Q: Which surface does the nanobody cover on PhnH, a phosphonate C-P lyase system protein from Aureimonas?

Target sequence: MTPLADAIHDGGFRSPVYDAQSVFRRIMDAFAQPGTGVCLDGMAYGPGLPPAMAALLATLCDHETPVFFHADIQADAAAWLAFHTGAPPASTAAMASFACFPCGATFSFGDFAIGTADYPDRSSTVLLAVEAFDEGATLDLAGPGIETSRRVRIAGLPPGFVAAMAANRSLFPLGFDLILVCGSQAMALPRTTRIRKVA

Starting nanobody: EVQLVESGGGVVQPGGSLRLSCVASRIGYYLLDVAWYRQTPGNQRDWLATITMFGTTHYADSVKGRFTVSRDNAKNTVYLQMNSLRPEDTALYYCRDLRGDYWGQGTLVTVSS

Predicted structure:
Amino acid sequence: MTPLADAIHDGGFRSPVYDAQSVFRRIMDAFAQPGTGVCLDGMAYGPGLPPAMAALLATLCDHETPVFFHADIQADAAAWLAFHTGAPPASTAAMASFACFPCGATFSFGDFAIGTADYPDRSSTVLLAVEAFDEGATLDLAGPGIETSRRVRIAGLPPGFVAAMAANRSLFPLGFDLILVCGSQAMALPRTTRIRKVA
Amino acid sequence: EVQLVESGGGVVQPGGSLRLSCVASRIGYYLLDVAWYRQTPGNQRDWLATITMFGTTHYADSVKGRFTVSRDNAKNTVYLQMNSLRPEDTALYYCRDLRGDYWGQGTLVTVSS
């Protein structure tokens, strides 16, 4: 078997029904509390993808969810996802239900679908890999799903991150939602989350 | 094939309340982004409310303050709580799964004295 064919057929859920159900519940619980990490270790694996990114895509995508992969992501990731979920490729991030970026990728926060007044859910969910959780920039989070405030540390955020998220939040109810991934870990930063850099 | 199932419709007096429920018919199909619509005879379906997989809610101006969309992820169920109902709220109510663009068959709500 070729390495590409092996990569495409391997790395789905080890027990597709069971693993997907477990991932769904854990994701939804964590995403209800923005900035809360969820470990998706052992759930799914995809070529050139952090384990958490692969698990999220395998759980959330289907044939109706176009997915954009940044050019720096391994080229067979789209084929892998189509095989396991039926998700079609999106040619641009703006056309994608899920837009995926590796750590350090160059992109504009203006590139994403933000929805419309009647369909604010027709926006992108952006999956962005970062270098580390519990290191780097210290951010204070507030808003829905956070009792008072939550402090997180994240290394490898793109330049202008806090300003971009503030601009995105100001579009409410429009905007995009962000999921950060690092290895097997993920956390959500939805459009409603207020983010402040700690001095 | 996925089919959504609405329930909780019925006859209620003006000023009353009803709670509608939306579930998927297929075991293992999880609701992510779900929207509620309503339709009167001869008209297009009107969007009412959406709840995202992040728990964020959005409402049409016509129902804001009276209707609340919510979800119970343990039961994989989405709800529409309708308060202060008016005769003009009489309609067939649908939930819609936005990921797969699946609809239910609708549940009838009648508001009459």

A: It covers a hydrophobic patch of helices and strands, bordered by loops bearing the target's Asp62, Asp121 and Arg122. Numbering is sequential along each chain, not an antibody scheme. All structures here are modeled, so every effect on binding is a prediction rather than a measurement.

Q: In the binder's CDR2, Thr50 rests on the target's Asp121 and Thr56 on its Thr192. What do Thr50Leu and Thr56Asp do together?

A: The mutant ranks worse than the parent, the best design so far, and has no reliable pose. Burying a new charge may be costly, but this pair cannot separate the two mutations.

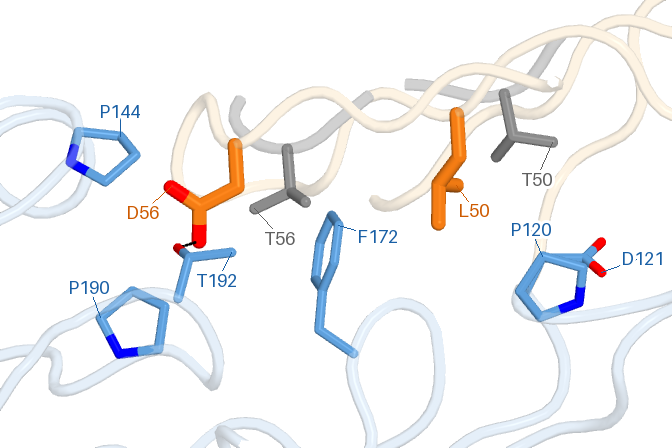
Thr50Leu and Thr56Asp near the target's Asp121 and Thr192, with old side chains gray, new ones orange and target residues blue. Dashes in these pictures mark polar contacts in a single prediction; the text counts only contacts that most of the models share.

Q: Leu32 in CDR1 lies against the target's Phe24 and Leu60. What about Leu32His?

A: It ranks far worse, with no dependable binding pose. A polar ring probably suits these oily neighbors poorly.

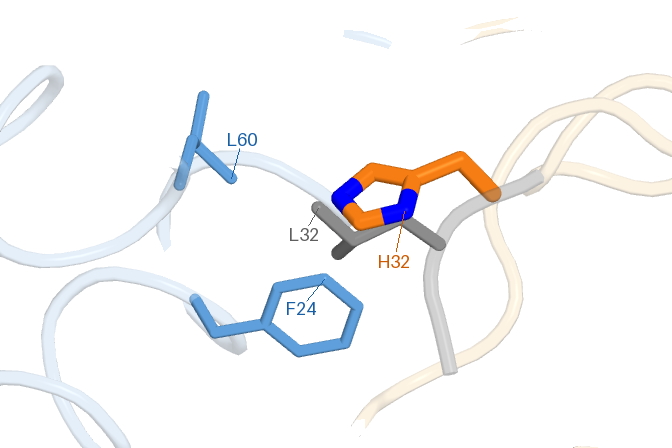
Leu32His beside the target's Phe24 and Leu60.

Q: And Leu32Ile, at the same spot?

A: This also ranks far worse, and its placement is uncertain. Isoleucine is similarly hydrophobic but branches nearer the backbone, so shape seems to matter too.

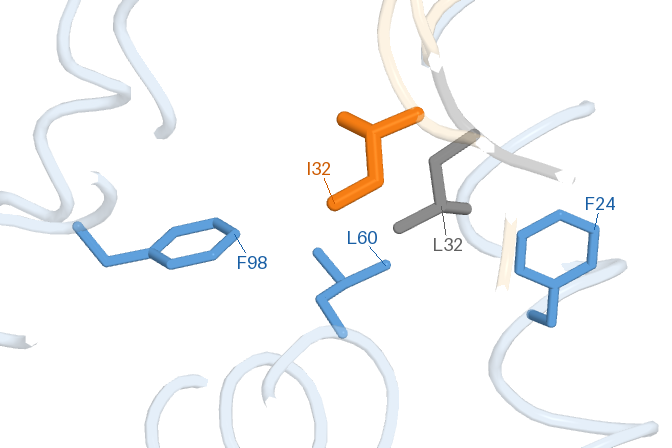
Leu32Ile with the target's Phe24, Leu60 and Phe98.

Q: Leu98 in CDR3 leans on the target's Asp121. How does Leu98Arg fare?

A: It ranks far better and becomes the parent. Arg98 hydrogen-bonds to the target's Ser97 and Thr125 side chains and to the backbone of Ser97 and Ser123. Its length and many donors probably satisfy polar groups that leucine cannot. The binder's Trp47 also meets the target's Pro120, while its Met53 trades Phe31 for Thr125.

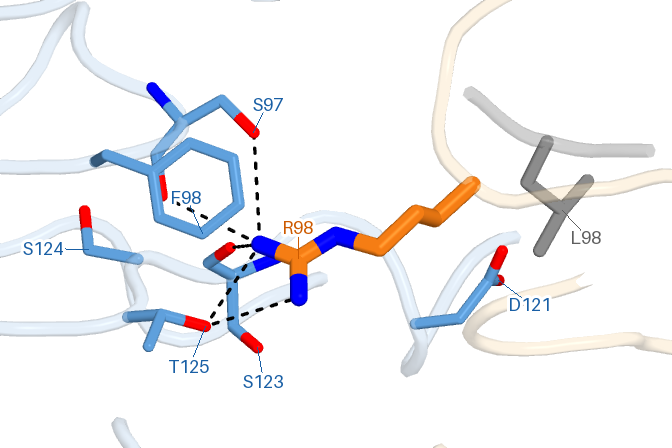
Leu98Arg among the target's Ser97, Asp121, Ser123 and Thr125.

Q: The binder's Thr50 now only grazes the target's Pro120 and Asp121. What does Thr50Leu do alone?

A: The ranking is about level, so the parent stays. Leu50 packs against both, and the binder's Ala35 and Arg98 reach Asp121. However, Arg98 loses its bond to Ser123, Met53 leaves Leu60, and the binder's His58 leaves Pro120, so gains and losses may cancel. This hints that Thr56Asp hurt the earlier pair, though the parent differed.

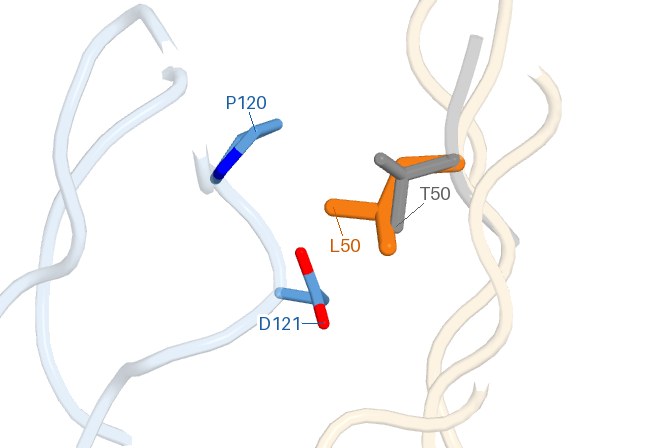
Thr50Leu next to the target's Pro120 and Asp121.

Q: Phe54 in CDR2 nestles among the target's Phe31, Asp177, Ile179, Ala188 and Pro190. What happens with Phe54Tyr?

A: The mutant ranks far worse and has no trustworthy pose. This largely nonpolar pocket may lack room or a well-placed partner for the hydroxyl.

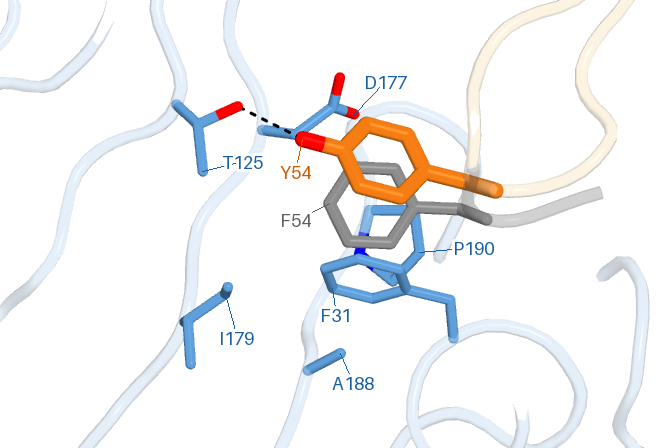
Phe54Tyr amid the target's Phe31, Asp177, Ile179, Ala188 and Pro190.

Q: Arg96 in CDR3 sits near a like charge, the target's Arg122. What about Arg96Trp?

A: It ranks worse. Trp96 packs against the target's Asp121 and Arg122, while the binder's Met53 loses Thr125. The contacts do not clearly explain the drop; perhaps a positive charge is useful near Asp121.

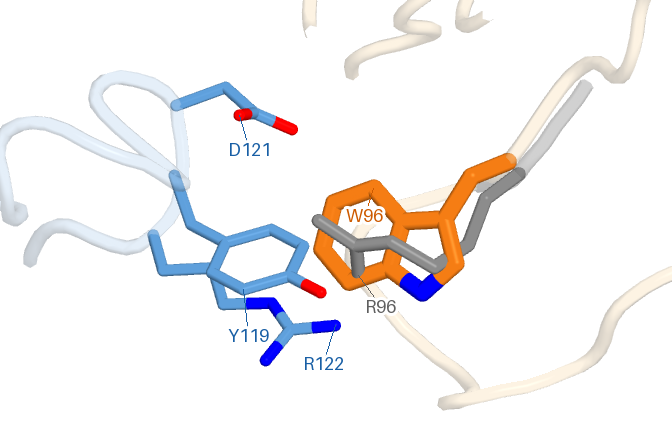
Arg96Trp near the target's Tyr119, Asp121 and Arg122.

Q: Met53 in CDR2 touches the target's Met28, Leu60 and Thr125. How does Met53Asn compare?

A: Far worse than the parent, with no convincing pose. A short, polar amide probably cannot fill the mostly hydrophobic space that flexible methionine occupies.

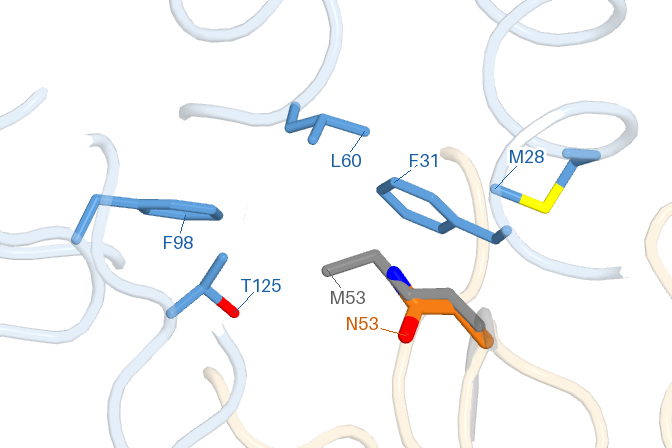
Met53Asn facing the target's Met28, Leu60 and Thr125.

Q: The binder's Tyr29 brushes the target's Asp62, and its Gly100 has no steady contact. What about Tyr29Glu with Gly100Arg?

A: Together they rank far worse, leaving the pose unresolved. Glutamate might repel Asp62, or CDR3 might need glycine's flexibility; neither mutation is isolated.

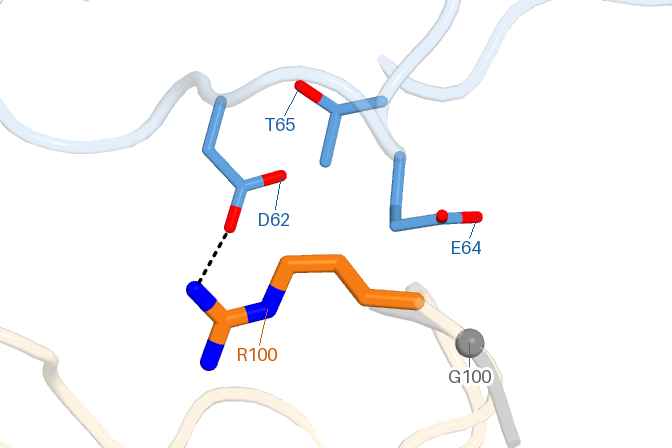
Gly100Arg near the target's Asp62, Glu64 and Thr65.

Q: Back at the binder's Thr50, at the edge of the target's Pro120 and Asp121, what does Thr50Ser do?

A: The ranking hardly moves, and the parent is kept. Ser50 just skims Pro120, while the binder's Arg98 gains contact with Asp121 and its Arg99 with Glu64. The position seems tolerant of size.

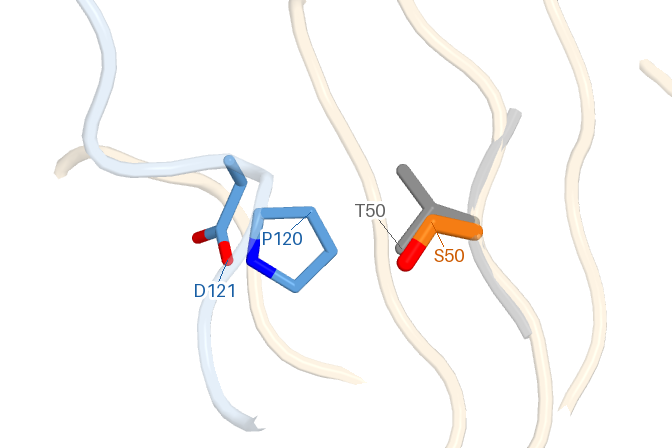
Thr50Ser beside the target's Pro120 and Asp121.

Q: In this parent, the binder's Leu32 rests on the target's Leu60. What about Leu32Ser?

A: It ranks far worse, and no clear pose emerges. Small, polar serine probably leaves a hydrophobic gap.

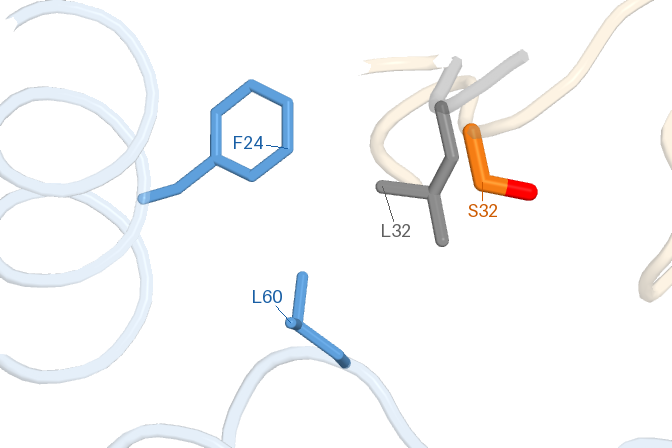
Leu32Ser with the target's Phe24 and Leu60.

Q: And Leu32Phe, replacing that same contact?

A: This one ranks worse. Phe32 packs on the target's Met28 instead of Leu60, and the binder's Met53 shifts from Thr125 to Phe31. The ring appears to be accommodated, but less well than leucine.

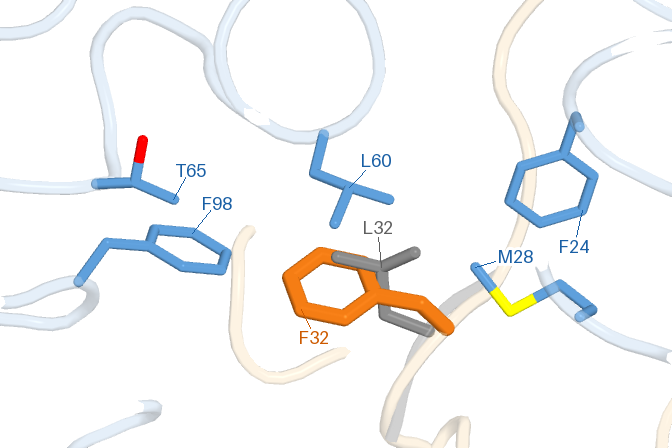
Leu32Phe among the target's Phe24, Met28 and Leu60.

Q: Arg99 in CDR3 touches the target's Thr65 and forms a salt bridge with its Asp62. What follows from Arg99Glu?

A: The mutant ranks far worse, without a credible pose. The reversal removes the bridge's positive partner and probably brings repulsion from the target's Asp62 and Glu64.

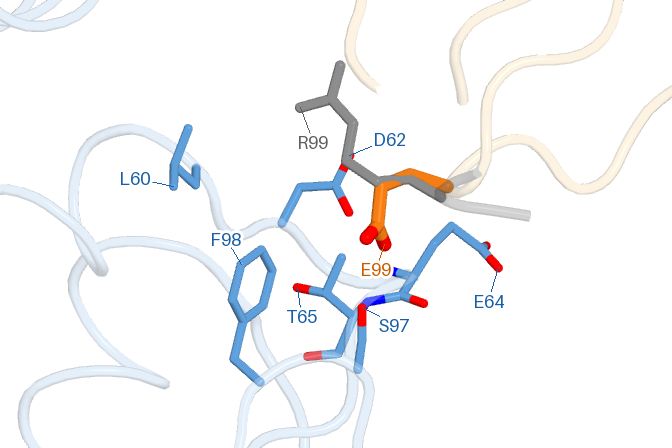
Arg99Glu laid onto the parent's pose, near the target's Asp62, Glu64 and Thr65.

Q: The binder's Asp33 lightly touches the target's Asp121, and its Thr50 grazes Pro120 and Asp121. What about Asp33Asn with Thr50Leu?

A: The pair ranks better and is carried forward. Asn33 skims Asp121 and Ser123, and Leu50 packs on Pro120 and Asp121. The binder's Tyr37 now hydrogen-bonds to Asp121, Ala35 packs against that aspartate, and Leu32 reaches the target's Phe98. Meanwhile Met53 loses Leu60 and Thr125, and His58 loses Pro120.

Since Thr50Leu alone changes the ranking little, Asp33Asn appears to make the difference, at least alongside Leu50. It plausibly relieves repulsion between two aspartates.

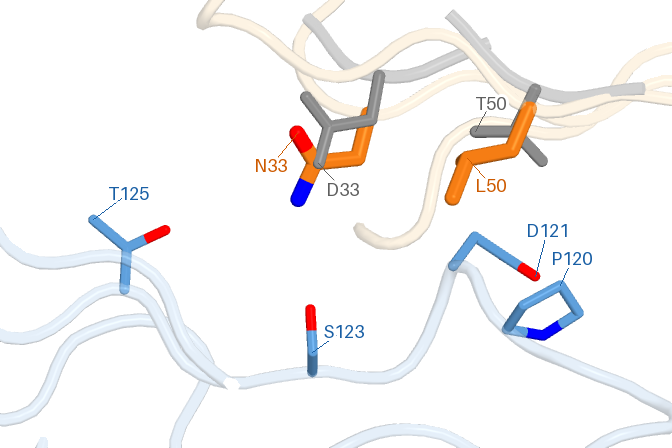
Asp33Asn and Thr50Leu near the target's Pro120, Asp121 and Ser123.

Q: The binder's Leu32 now contacts the target's Leu60 and Phe98, and its Met53 contacts Met28 and Phe31. What about Leu32Phe with Met53Phe?

A: The combination ranks far worse and cannot be placed reliably. Two rigid rings may crowd the patch. Leu32Phe alone ranks worse on the previous parent, so Met53Phe's share is unclear.

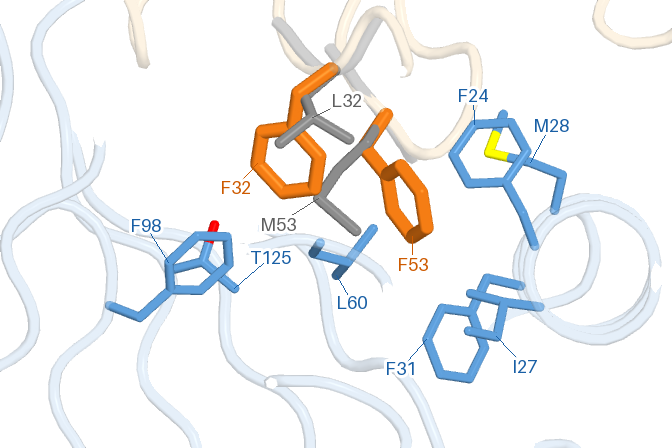
Leu32Phe and Met53Phe by the target's Met28, Phe31, Leu60 and Phe98.

Q: The binder's Arg99 and Gly100 now only brush the target's Glu64. What do Arg99Ile and Gly100Gln do?

A: They rank far worse, with the pose in doubt. Such light contacts do not explain it. Losing positive charge near an acidic loop, or losing glycine's flexibility, could be responsible.

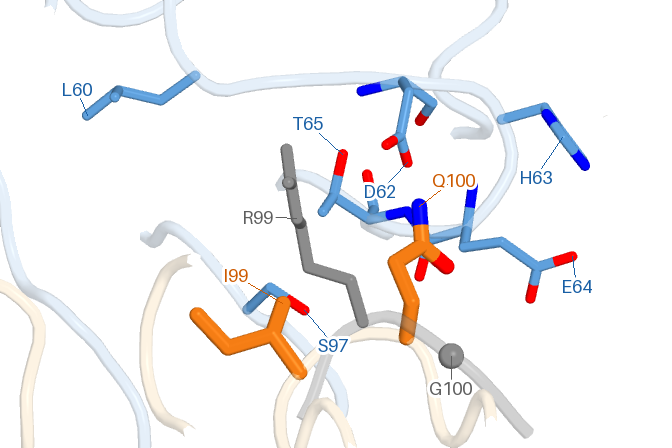
Arg99Ile and Gly100Gln laid onto the parent's pose, near the target's Asp62 and Glu64.

Q: Which design is best overall?

A: The one carrying Asp33Asn, Thr50Leu and Leu98Arg: EVQLVESGGGVVQPGGSLRLSCVASRIGYYLLNVAWYRQTPGNQRDWLALITMFGTTHYADSVKGRFTVSRDNAKNTVYLQMNSLRPEDTALYYCRDRRGDYWGQGTLVTVSS

It ranks far better than the start, though its predicted interface is only moderately confident. Arg98's earlier hydrogen bonds and Arg99's salt bridge are not steady features of this model, so those explanations remain tentative.

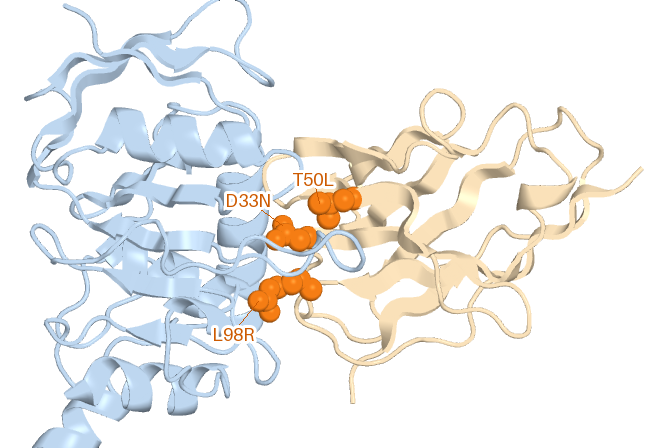
The final complex, with the target pale blue, the binder pale orange and side chains that differ from the start as orange spheres.

Q: What does this target want from a binder?

A: The predictions favor a closely fitted hydrophobic core: Leu32 against the target's Leu60 and Phe98, Met53 against Met28 and Phe31, and Phe54 in the pocket around Ile179 and Pro190. Even conservative swaps at binder positions 32 and 54 rank far worse.

Around that core, the binder's Tyr30 covers the target's Gln21 and Phe24, Tyr37 bonds to Asp121, and His58 meets Phe172 and Pro173, though none is tested by mutation. Thr56 bonds to the target's Thr192, and position 50 tolerates serine, threonine or leucine.

Toward the target's polar and acidic loops, the predictions favor arginine at binder positions 96, 98 and 99, and neutral asparagine at 33 alongside Leu50. They disfavor polar groups or extra bulk in the core, and negative charge facing the target's Asp62 or Asp121. Gly100 is safest kept, although it changes only in pairs.